The target was 5-carboxymethyl-2-hydroxymuconate Delta-isomerase from Rickettsiales.

Target sequence: MPHAVIEYTTNVNYPTEFAKITQIVHNVMIQSKLFSVKDIKTRSHKIDDFLLGEKGRQGSFVHVTIYLLEGRTILQKQTLSETLLEALQAPLINVDQLTINIQEIVKDTYRKHVRS

Starting nanobody, numbered sequentially along the chain: QVQLQESGGGLVQPGGSLRLSCAASGSILGIMRMGWYRQDPGKGRELVALIYSRGITIYAGSVKGRFTISRDNAKNTVYLEMSSLKPEDTAVYYCNALILTPDGRIPHFWGQGTQVTVSS

Predicted complex (target, then binder):
């Protein structure tokens, strides 16, 4: 753990290639100092079928979910989510809604194998 | 290259007040967050307060209600108003900034630190 998962709608002219957005999120995860750098897994998913409220298919959004193990403080999680939101404001200027969620994962049911 | 210049530290009695300032200079495009950390001898730096460019603030629980962070974006300066100071607030206070660079990196920048001593 952790996993950073980015979902984005395809109806926006993004001012940078989306790979740069993925890299910014990855770099915020590193700079948070909450994780071993080698464990950070960051990915983005292009969303072709979406609706945003009353705008429907004319609305646009980017949603970032951070999956992390339980045990971080509320202050650490607030700082991470606010830093992500701030870092993404300018690159995502053309997006109607940008949202960040911190999702805790139960430690006892999480498993990891690292090939040496 | 960003430089952070702190001022306002010193010796104060318990219950007293101080105001810290930190001005950023140099290549300062993209400062997304400024704030203060503090360090006791033999310990790591702990977060005190943060302020984001849009004015959102975050405080450590130990200082909430006693310290106020504010920011002048035009001057790239952050202020920490410290009141009701206690001996346990004695520390070296470090200014910190996060900058988003055009290549997507997010480097930390640190001031040299200013001593705050709360003692009778």
């Amino acid at each position: 753990m952790p996993h950073a998962v980015i979902e984005y709608t395809t109806n926006v002219n993004y001012p940078t290639e989306f790979a740069k957005i993925t890299q910014i999120v990855h770099n915020v995860m590193i700079q948070s100092k909450l994780f071993s750098v080698k464990d950070i897994k960051t990915r983005s998913h292009k969303i072709d079928d979406f609706l945003l409220g009353e705008k429907g298919r004319q609305g646009s959004f980017v949603h970032v979910t951070i999956y992390l193990l339980e045990g971080r403080t509320i202050l650490q999680k607030q700082t991470l989510s606010e830093t992500l939101l701030e870092a993404l404001q300018a690159p995502l200027i053309n997006v109607d809604q940008l949202t960040i969620n911190i999702q805790e994962i139960v430690k006892d049911t999480y498993r990891k194998h690292v090939r040496s | 290259q960003v430089q952070l210049q702190e001022s306002g530290g010193g010796l104060v009695q318990p219950g007293g007040s101080l105001r810290l300032s930190c001005a950023a200079s140099g290549s300062i495009l993209g400062i997304m967050r400024m704030g203060w950390y503090r360090q006791d001898p033999g310990k790591g730096r702990e977060l005190v307060a943060l302020i984001y460019s849009r004015g959102i603030t975050i405080y450590a629980g130990s200082v909430k209600g006693r310290f106020t962070i504010s920011r002048d974006n035009a001057k790239n300066t952050v202020y920490l108003e410290m009141s009701s100071l206690k001996p346990e607030d004695t520390a070296v206070y470090y200014c910190n900034a996060l900058i988003l660079t055009p290549d997507g990196r997010i480097p930390h920048f640190w001031g040299q630190g200013t001593q705050v001593t709360v003692s009778s």

Every structure and binding outcome here was computed, and none was measured.

## Variant 1: positions 32 and 58

Tryptophan in place of the binder's Met32, with histidine in place of Ile58, gave a large predicted loss. In CDR1, Met32 had lain against the target's Thr83, Glu86 and Ala87, while Ile58 in CDR2 had met its Gln78 and Glu82. The variant could not be placed reliably. Either ring may have fitted poorly where an aliphatic chain had been, and the starting design remained the template.

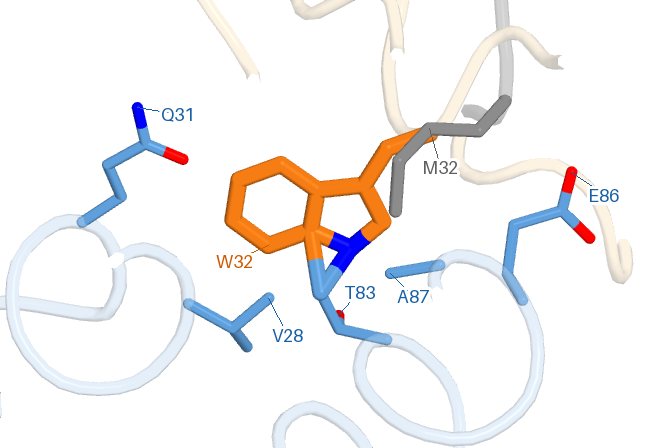
Tryptophan in place of Met32 near the target's Thr83, Glu86 and Ala87, with the old side chain gray, the new one orange and target residues blue. Only one of the repeated predictions is pictured each time, with dashes for its possible hydrogen bonds; the description keeps to bonds found in a majority of the models.

## Variant 2: positions 32 and 58

With leucine in place of both Met32 and Ile58, the nanobody was expected to be a stronger binder. Leu32 kept the target's Glu86 and Ala87 but left Thr83, and Leu58 kept Gln78 while trading Glu82 for Thr79. In CDR3, Leu98 reached the target's Gln31, although Leu100 left Ala87 and Ile106 lost its backbone hydrogen bond to Gln31. The leucines perhaps fitted the helical surface better, though neither could be credited alone. This became the template.

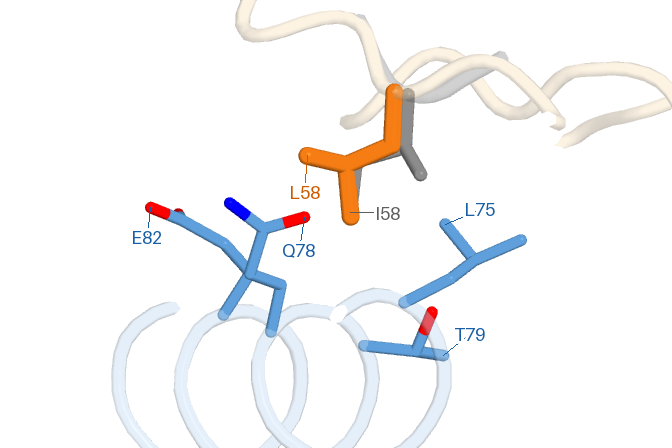
Leucine in place of Ile58, beside the target's Leu75, Gln78, Thr79 and Glu82.

## Variant 3: position 104

Leucine in place of Gly104 in CDR3 brought a large predicted loss. It kept the backbone hydrogen bond to the target's Asn27 and added packing against Lys20, Gln23 and Ile24. Elsewhere, despite new contacts from the binder's Arg54 and Leu58, its Arg33, Leu47 and Leu50 lost the target's Thr83, Leu75 and Thr79, respectively. The cost seemed to lie in those distant contacts, and the swap was set aside.

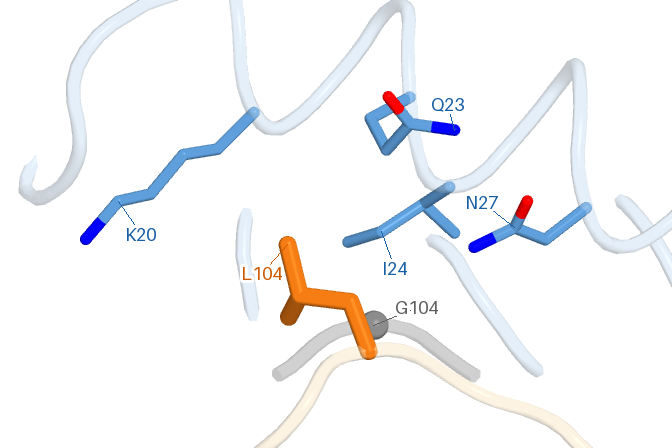
Leucine in place of Gly104, with the target's Lys20, Gln23, Ile24 and Asn27.

## Variant 4: positions 58 and 105

Asparagine in place of Leu58 and alanine in place of Arg105 were expected to make a weaker binder. Position 105 only grazed the target's Asn27 in either form, but Asn58 gave up the leucine's packing on Gln78 and Thr79. The binder shifted, gaining some contacts while its Arg33, Leu47 and Leu50 lost theirs. Removing the nonpolar side chain at 58 was the likelier cause, and the template stood.

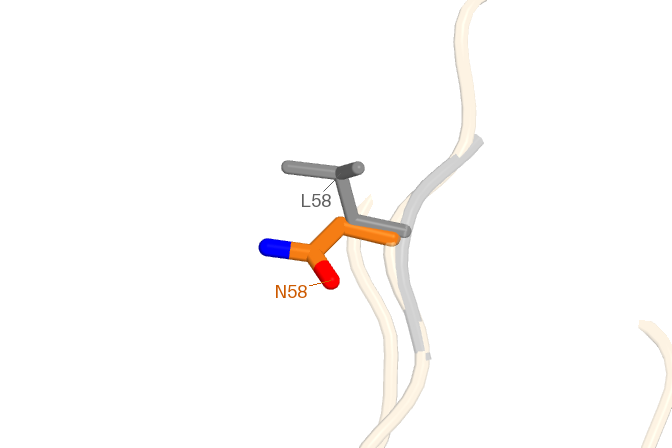
Asparagine in place of Leu58, with the template superposed on the variant and no target residue near enough to draw.

## Variant 5: positions 32 and 53

Methionine in place of Leu32, paired with isoleucine in place of Ser53 in CDR2, produced a large predicted loss. No dependable binding mode emerged. The serine had hydrogen-bonded to the target's Glu86, which an isoleucine side chain cannot do. Since the starting design had accommodated Met32, suspicion fell more on the branched isoleucine. Neither swap was kept.

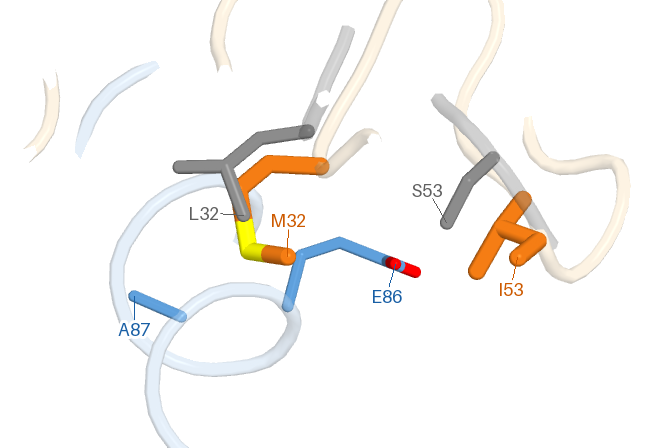
Methionine in place of Leu32 and isoleucine in place of Ser53, near the target's Glu86 and Ala87.

## Variant 6: positions 53 and 106

The variant with arginine in place of Ser53 and aspartate in place of Ile106 was expected to be a much weaker binder. Its position on the target was uncertain. Ser53 had bonded to the target's Glu86, and Ile106 in CDR3 had covered its Asn27, Val28 and Gln31. Burying a charge against valine would plausibly be costly, but the swaps were not separated and both were dropped.

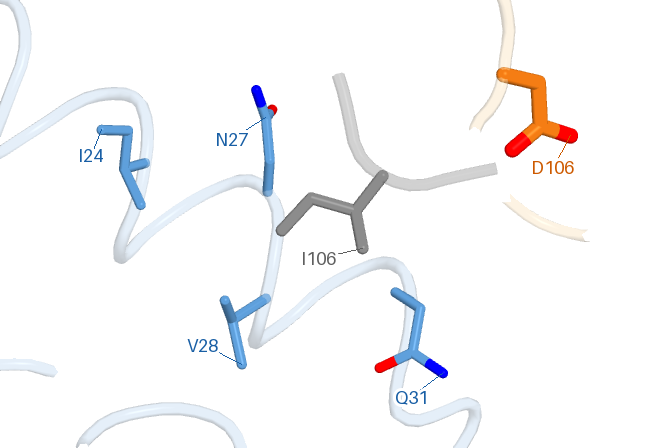
Aspartate in place of Ile106, overlaid on the template's pose beside the target's Ile24, Asn27, Val28 and Gln31.

## Variant 7: positions 33 and 106

Serine in place of both Arg33 and Ile106 led to a large predicted loss. No reliable complex was modelled. Serine was probably too short to reproduce the hydrogen bond from Arg33 in CDR1 to the target's Thr83, and too small and polar to cover Val28 as Ile106 had. The template was unchanged.

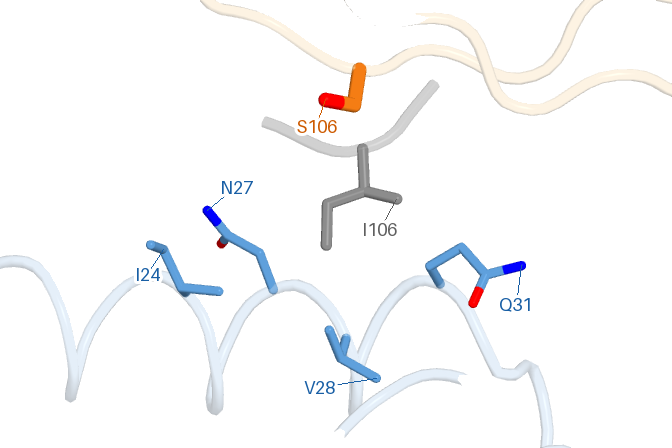
Serine in place of Ile106, overlaid on the template's pose with the target's Ile24, Asn27, Val28 and Gln31.

## Variant 8: positions 33 and 53

With leucine in place of Arg33 and proline in place of Ser53, a much weaker binder was expected. The variant found no convincing placement. Neither new side chain could replace the old hydrogen bonds to the target's Thr83 and Glu86, and proline may also have distorted CDR2. Both swaps were discarded.

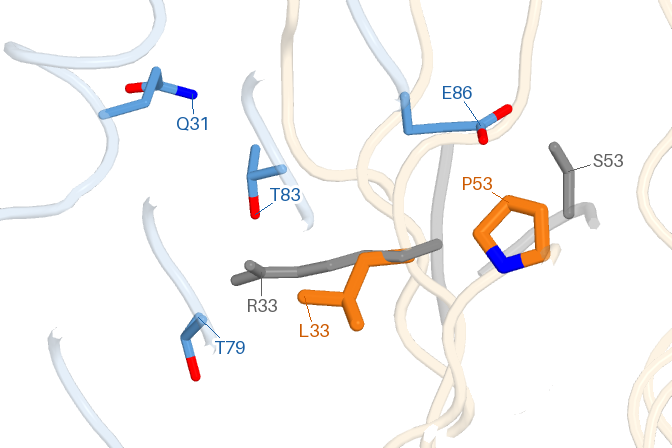
Leucine in place of Arg33 and proline in place of Ser53, with the target's Gln31, Thr79, Thr83 and Glu86.

## Variant 9: position 108

Asparagine in place of His108 in CDR3 caused a large predicted loss on its own. The histidine had both packed against the target's Gln31 and hydrogen-bonded to it, and without it the complex became uncertain. Asparagine can also form hydrogen bonds, so the ring's reach or flat surface probably mattered. His108 stayed.

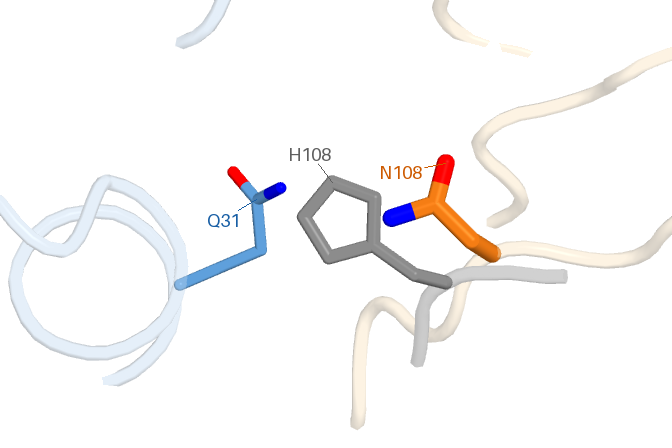
Asparagine in place of His108, next to the target's Gln31.

## Variant 10: positions 53 and 54

Proline in place of Ser53 and phenylalanine in place of Arg54 gave a large predicted loss. Arg54 had formed salt bridges with the target's Glu82 and Glu86 and packed against Glu86 and Gln89. The binder now sat differently, with both new residues against the target's Asn27. Stripped of these polar groups, CDR2 apparently no longer suited the acidic patch. The template was retained.

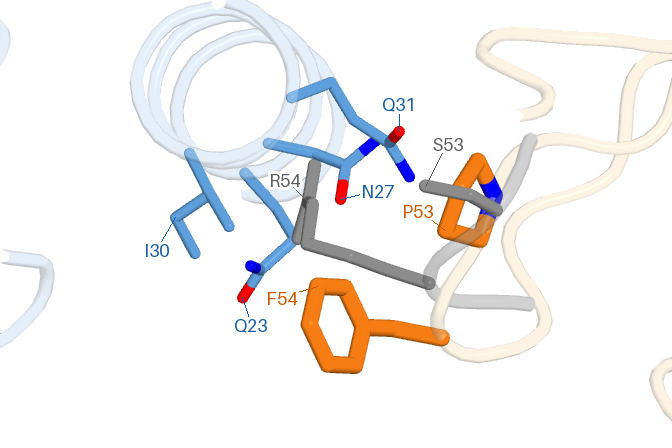
Proline in place of Ser53 and phenylalanine in place of Arg54, with the template superposed on the variant near the target's Gln23, Asn27, Ile30 and Gln31.

## Variant 11: position 52

Phenylalanine in place of Tyr52 in CDR2 yielded a predicted gain. Removing the hydroxyl ended hydrogen bonds to the target's Thr83 and the backbone of Thr79, yet the ring still lay against Glu82, Thr83 and Glu86. The binder's Leu100 also gained contact with the target's Ile24. The old bonds may not have repaid the cost of taking the hydroxyl out of water. This variant became the template.

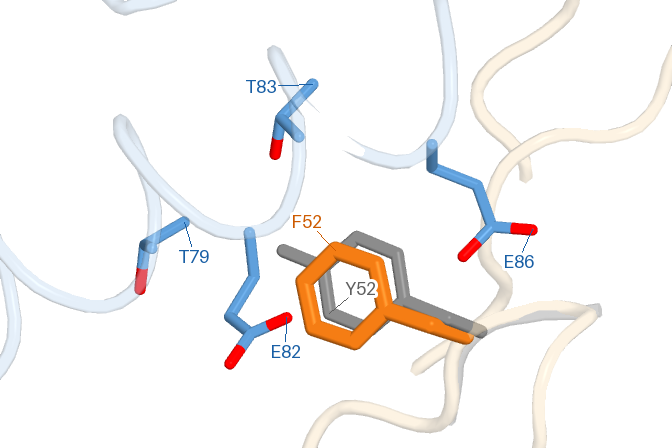
Phenylalanine in place of Tyr52, among the target's Thr79, Glu82, Thr83 and Glu86.

## Variant 12: position 32

Valine in place of Leu32 left predicted binding about the same. It met the target's Glu86 and Ala87 just as leucine had, suggesting that a smaller aliphatic group sufficed. The binder's Leu100 picked up the target's Pro91, while Ile106 lost Gln31. Leu32 was kept.

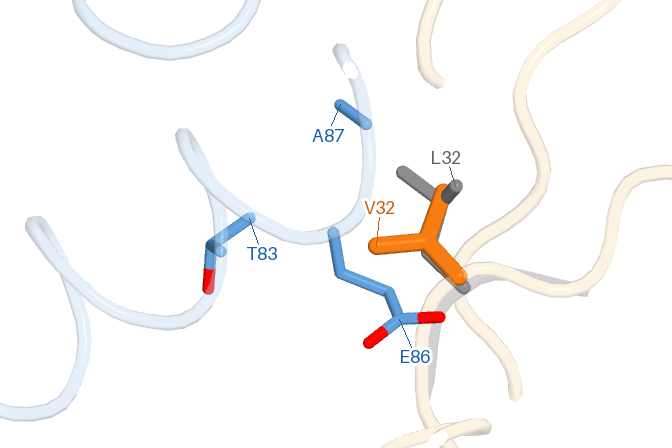
Valine in place of Leu32, near the target's Thr83, Glu86 and Ala87.

## Variant 13: positions 54 and 108

Aspartate in place of Arg54, together with serine in place of His108, was expected to make a far weaker binder. No trustworthy pose was found. Arg54 had lain along the target's Glu86 and Gln89, where aspartate would probably be repelled by the glutamate. Serine also removed the ring that had rested on the target's Gln31, so either swap could have been responsible. Neither was adopted.

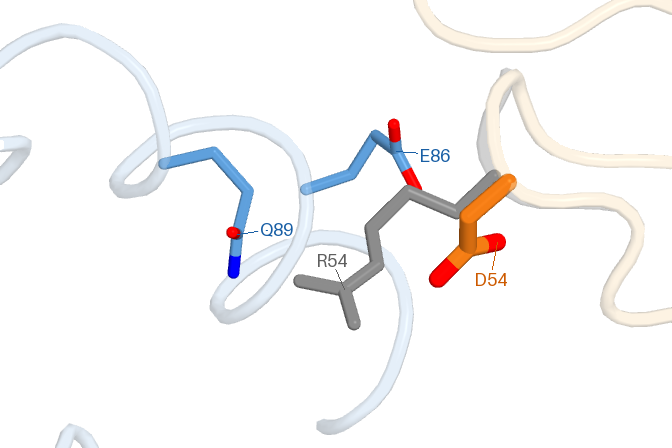
Aspartate in place of Arg54, overlaid on the template's pose by the target's Glu86 and Gln89.

## Variant 14: positions 33 and 54

Glycine in place of Arg33 and proline in place of Arg54 resulted in a large predicted loss. The arginines had engaged the target's Thr83, Glu86 and Gln89, whereas their replacements made no lasting contact and the binder took up another orientation. Losing long, positive side chains beside an acidic helix was a plausible cause. The template held.

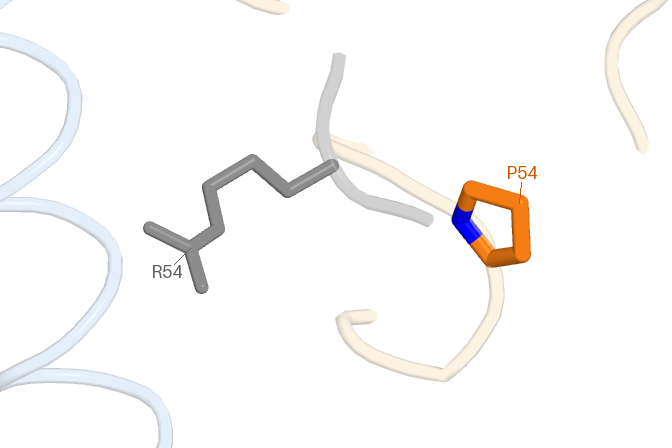
Proline in place of Arg54, with the template superposed on the variant and no target residue within drawing range.

## Variant 15: positions 59 and 103

Arginine in place of both Tyr59 and Asp103 made little predicted difference. Position 59 in CDR2 only brushed the target's Leu75 either way, and position 103 in CDR3 stayed essentially clear of the target. The binder's Leu100 regained the target's Ala87. Positive charge at these margins seemed to offer little, and it was not carried forward.

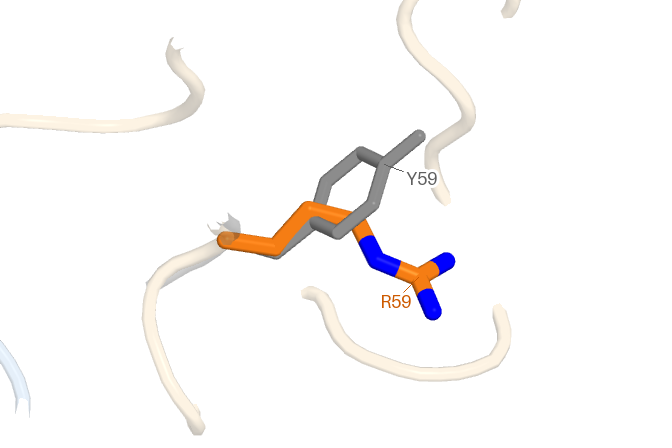
Arginine in place of Tyr59, with no target residue close enough to show.

## Variant 16: positions 53 and 104

With arginine in place of Ser53 and leucine in place of Gly104, the nanobody was expected to be a stronger binder. Arg53 exchanged the serine's side-chain hydrogen bond to the target's Glu86 for a backbone bond and packing against that residue. Leu104 again covered the target's Lys20, Gln23 and Ile24 and kept the bond to Asn27, this time without losses elsewhere.

Both swaps were kept, although each had appeared in a much weaker predicted binder. Arg53's earlier showing now pointed toward its partner, Asp106. Leu104 may have needed Arg53, Phe52 or both, but the contacts did not reveal which.

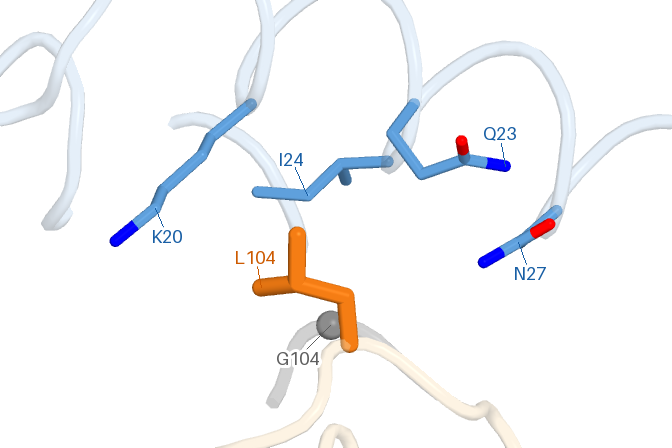
Leucine in place of Gly104, against the target's Lys20, Gln23, Ile24 and Asn27.

## The resulting design

Variant 16 was the best overall, with a confidently modelled interface and a large predicted gain over the start. It carried the swaps to Leu32, Phe52, Arg53, Leu58 and Leu104.

Its sequence: QVQLQESGGGLVQPGGSLRLSCAASGSILGILRMGWYRQDPGKGRELVALIFRRGITLYAGSVKGRFTISRDNAKNTVYLEMSSLKPEDTAVYYCNALILTPDLRIPHFWGQGTQVTVSS

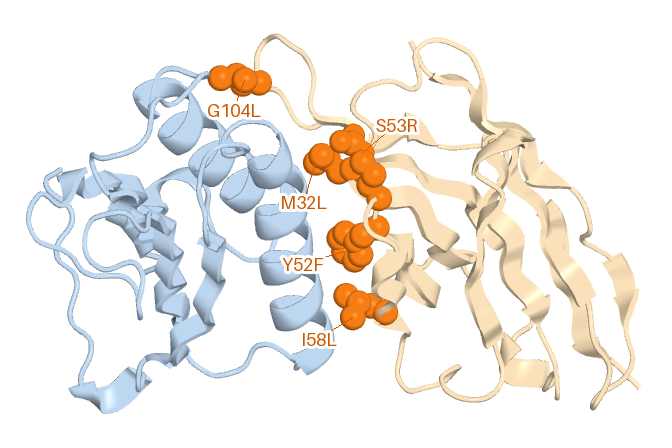
The whole complex, with the target pale blue, the binder pale orange and side chains that differ from the start as orange spheres.

## What the target asked of a binder

Along the target's helical stretch from Leu75 to Gln89, the predictions favored nonpolar packing beside long, basic side chains. On the binder, this meant leucine or valine at 32, phenylalanine over tyrosine at 52 and leucine at 58, supported by the unvaried Leu47, Leu50 and Ile56. Arg33 bonded to the target's Thr83, and Arg53 and Arg54 lay against its Glu86.

Along the target's stretch from Lys20 to Gln31, they favored a largely aliphatic CDR3, with Leu98, Leu100 and Ile106, and the ring of His108 at the target's Gln31. Leu104 was favored only in the company of Phe52 and Arg53.

The clearest swap to avoid was asparagine at 108. On the less certain evidence of paired swaps, the predictions also disfavored replacing Arg33 or Arg54, placing proline or isoleucine at 53, tryptophan at 32, and polar residues at 58 or 106.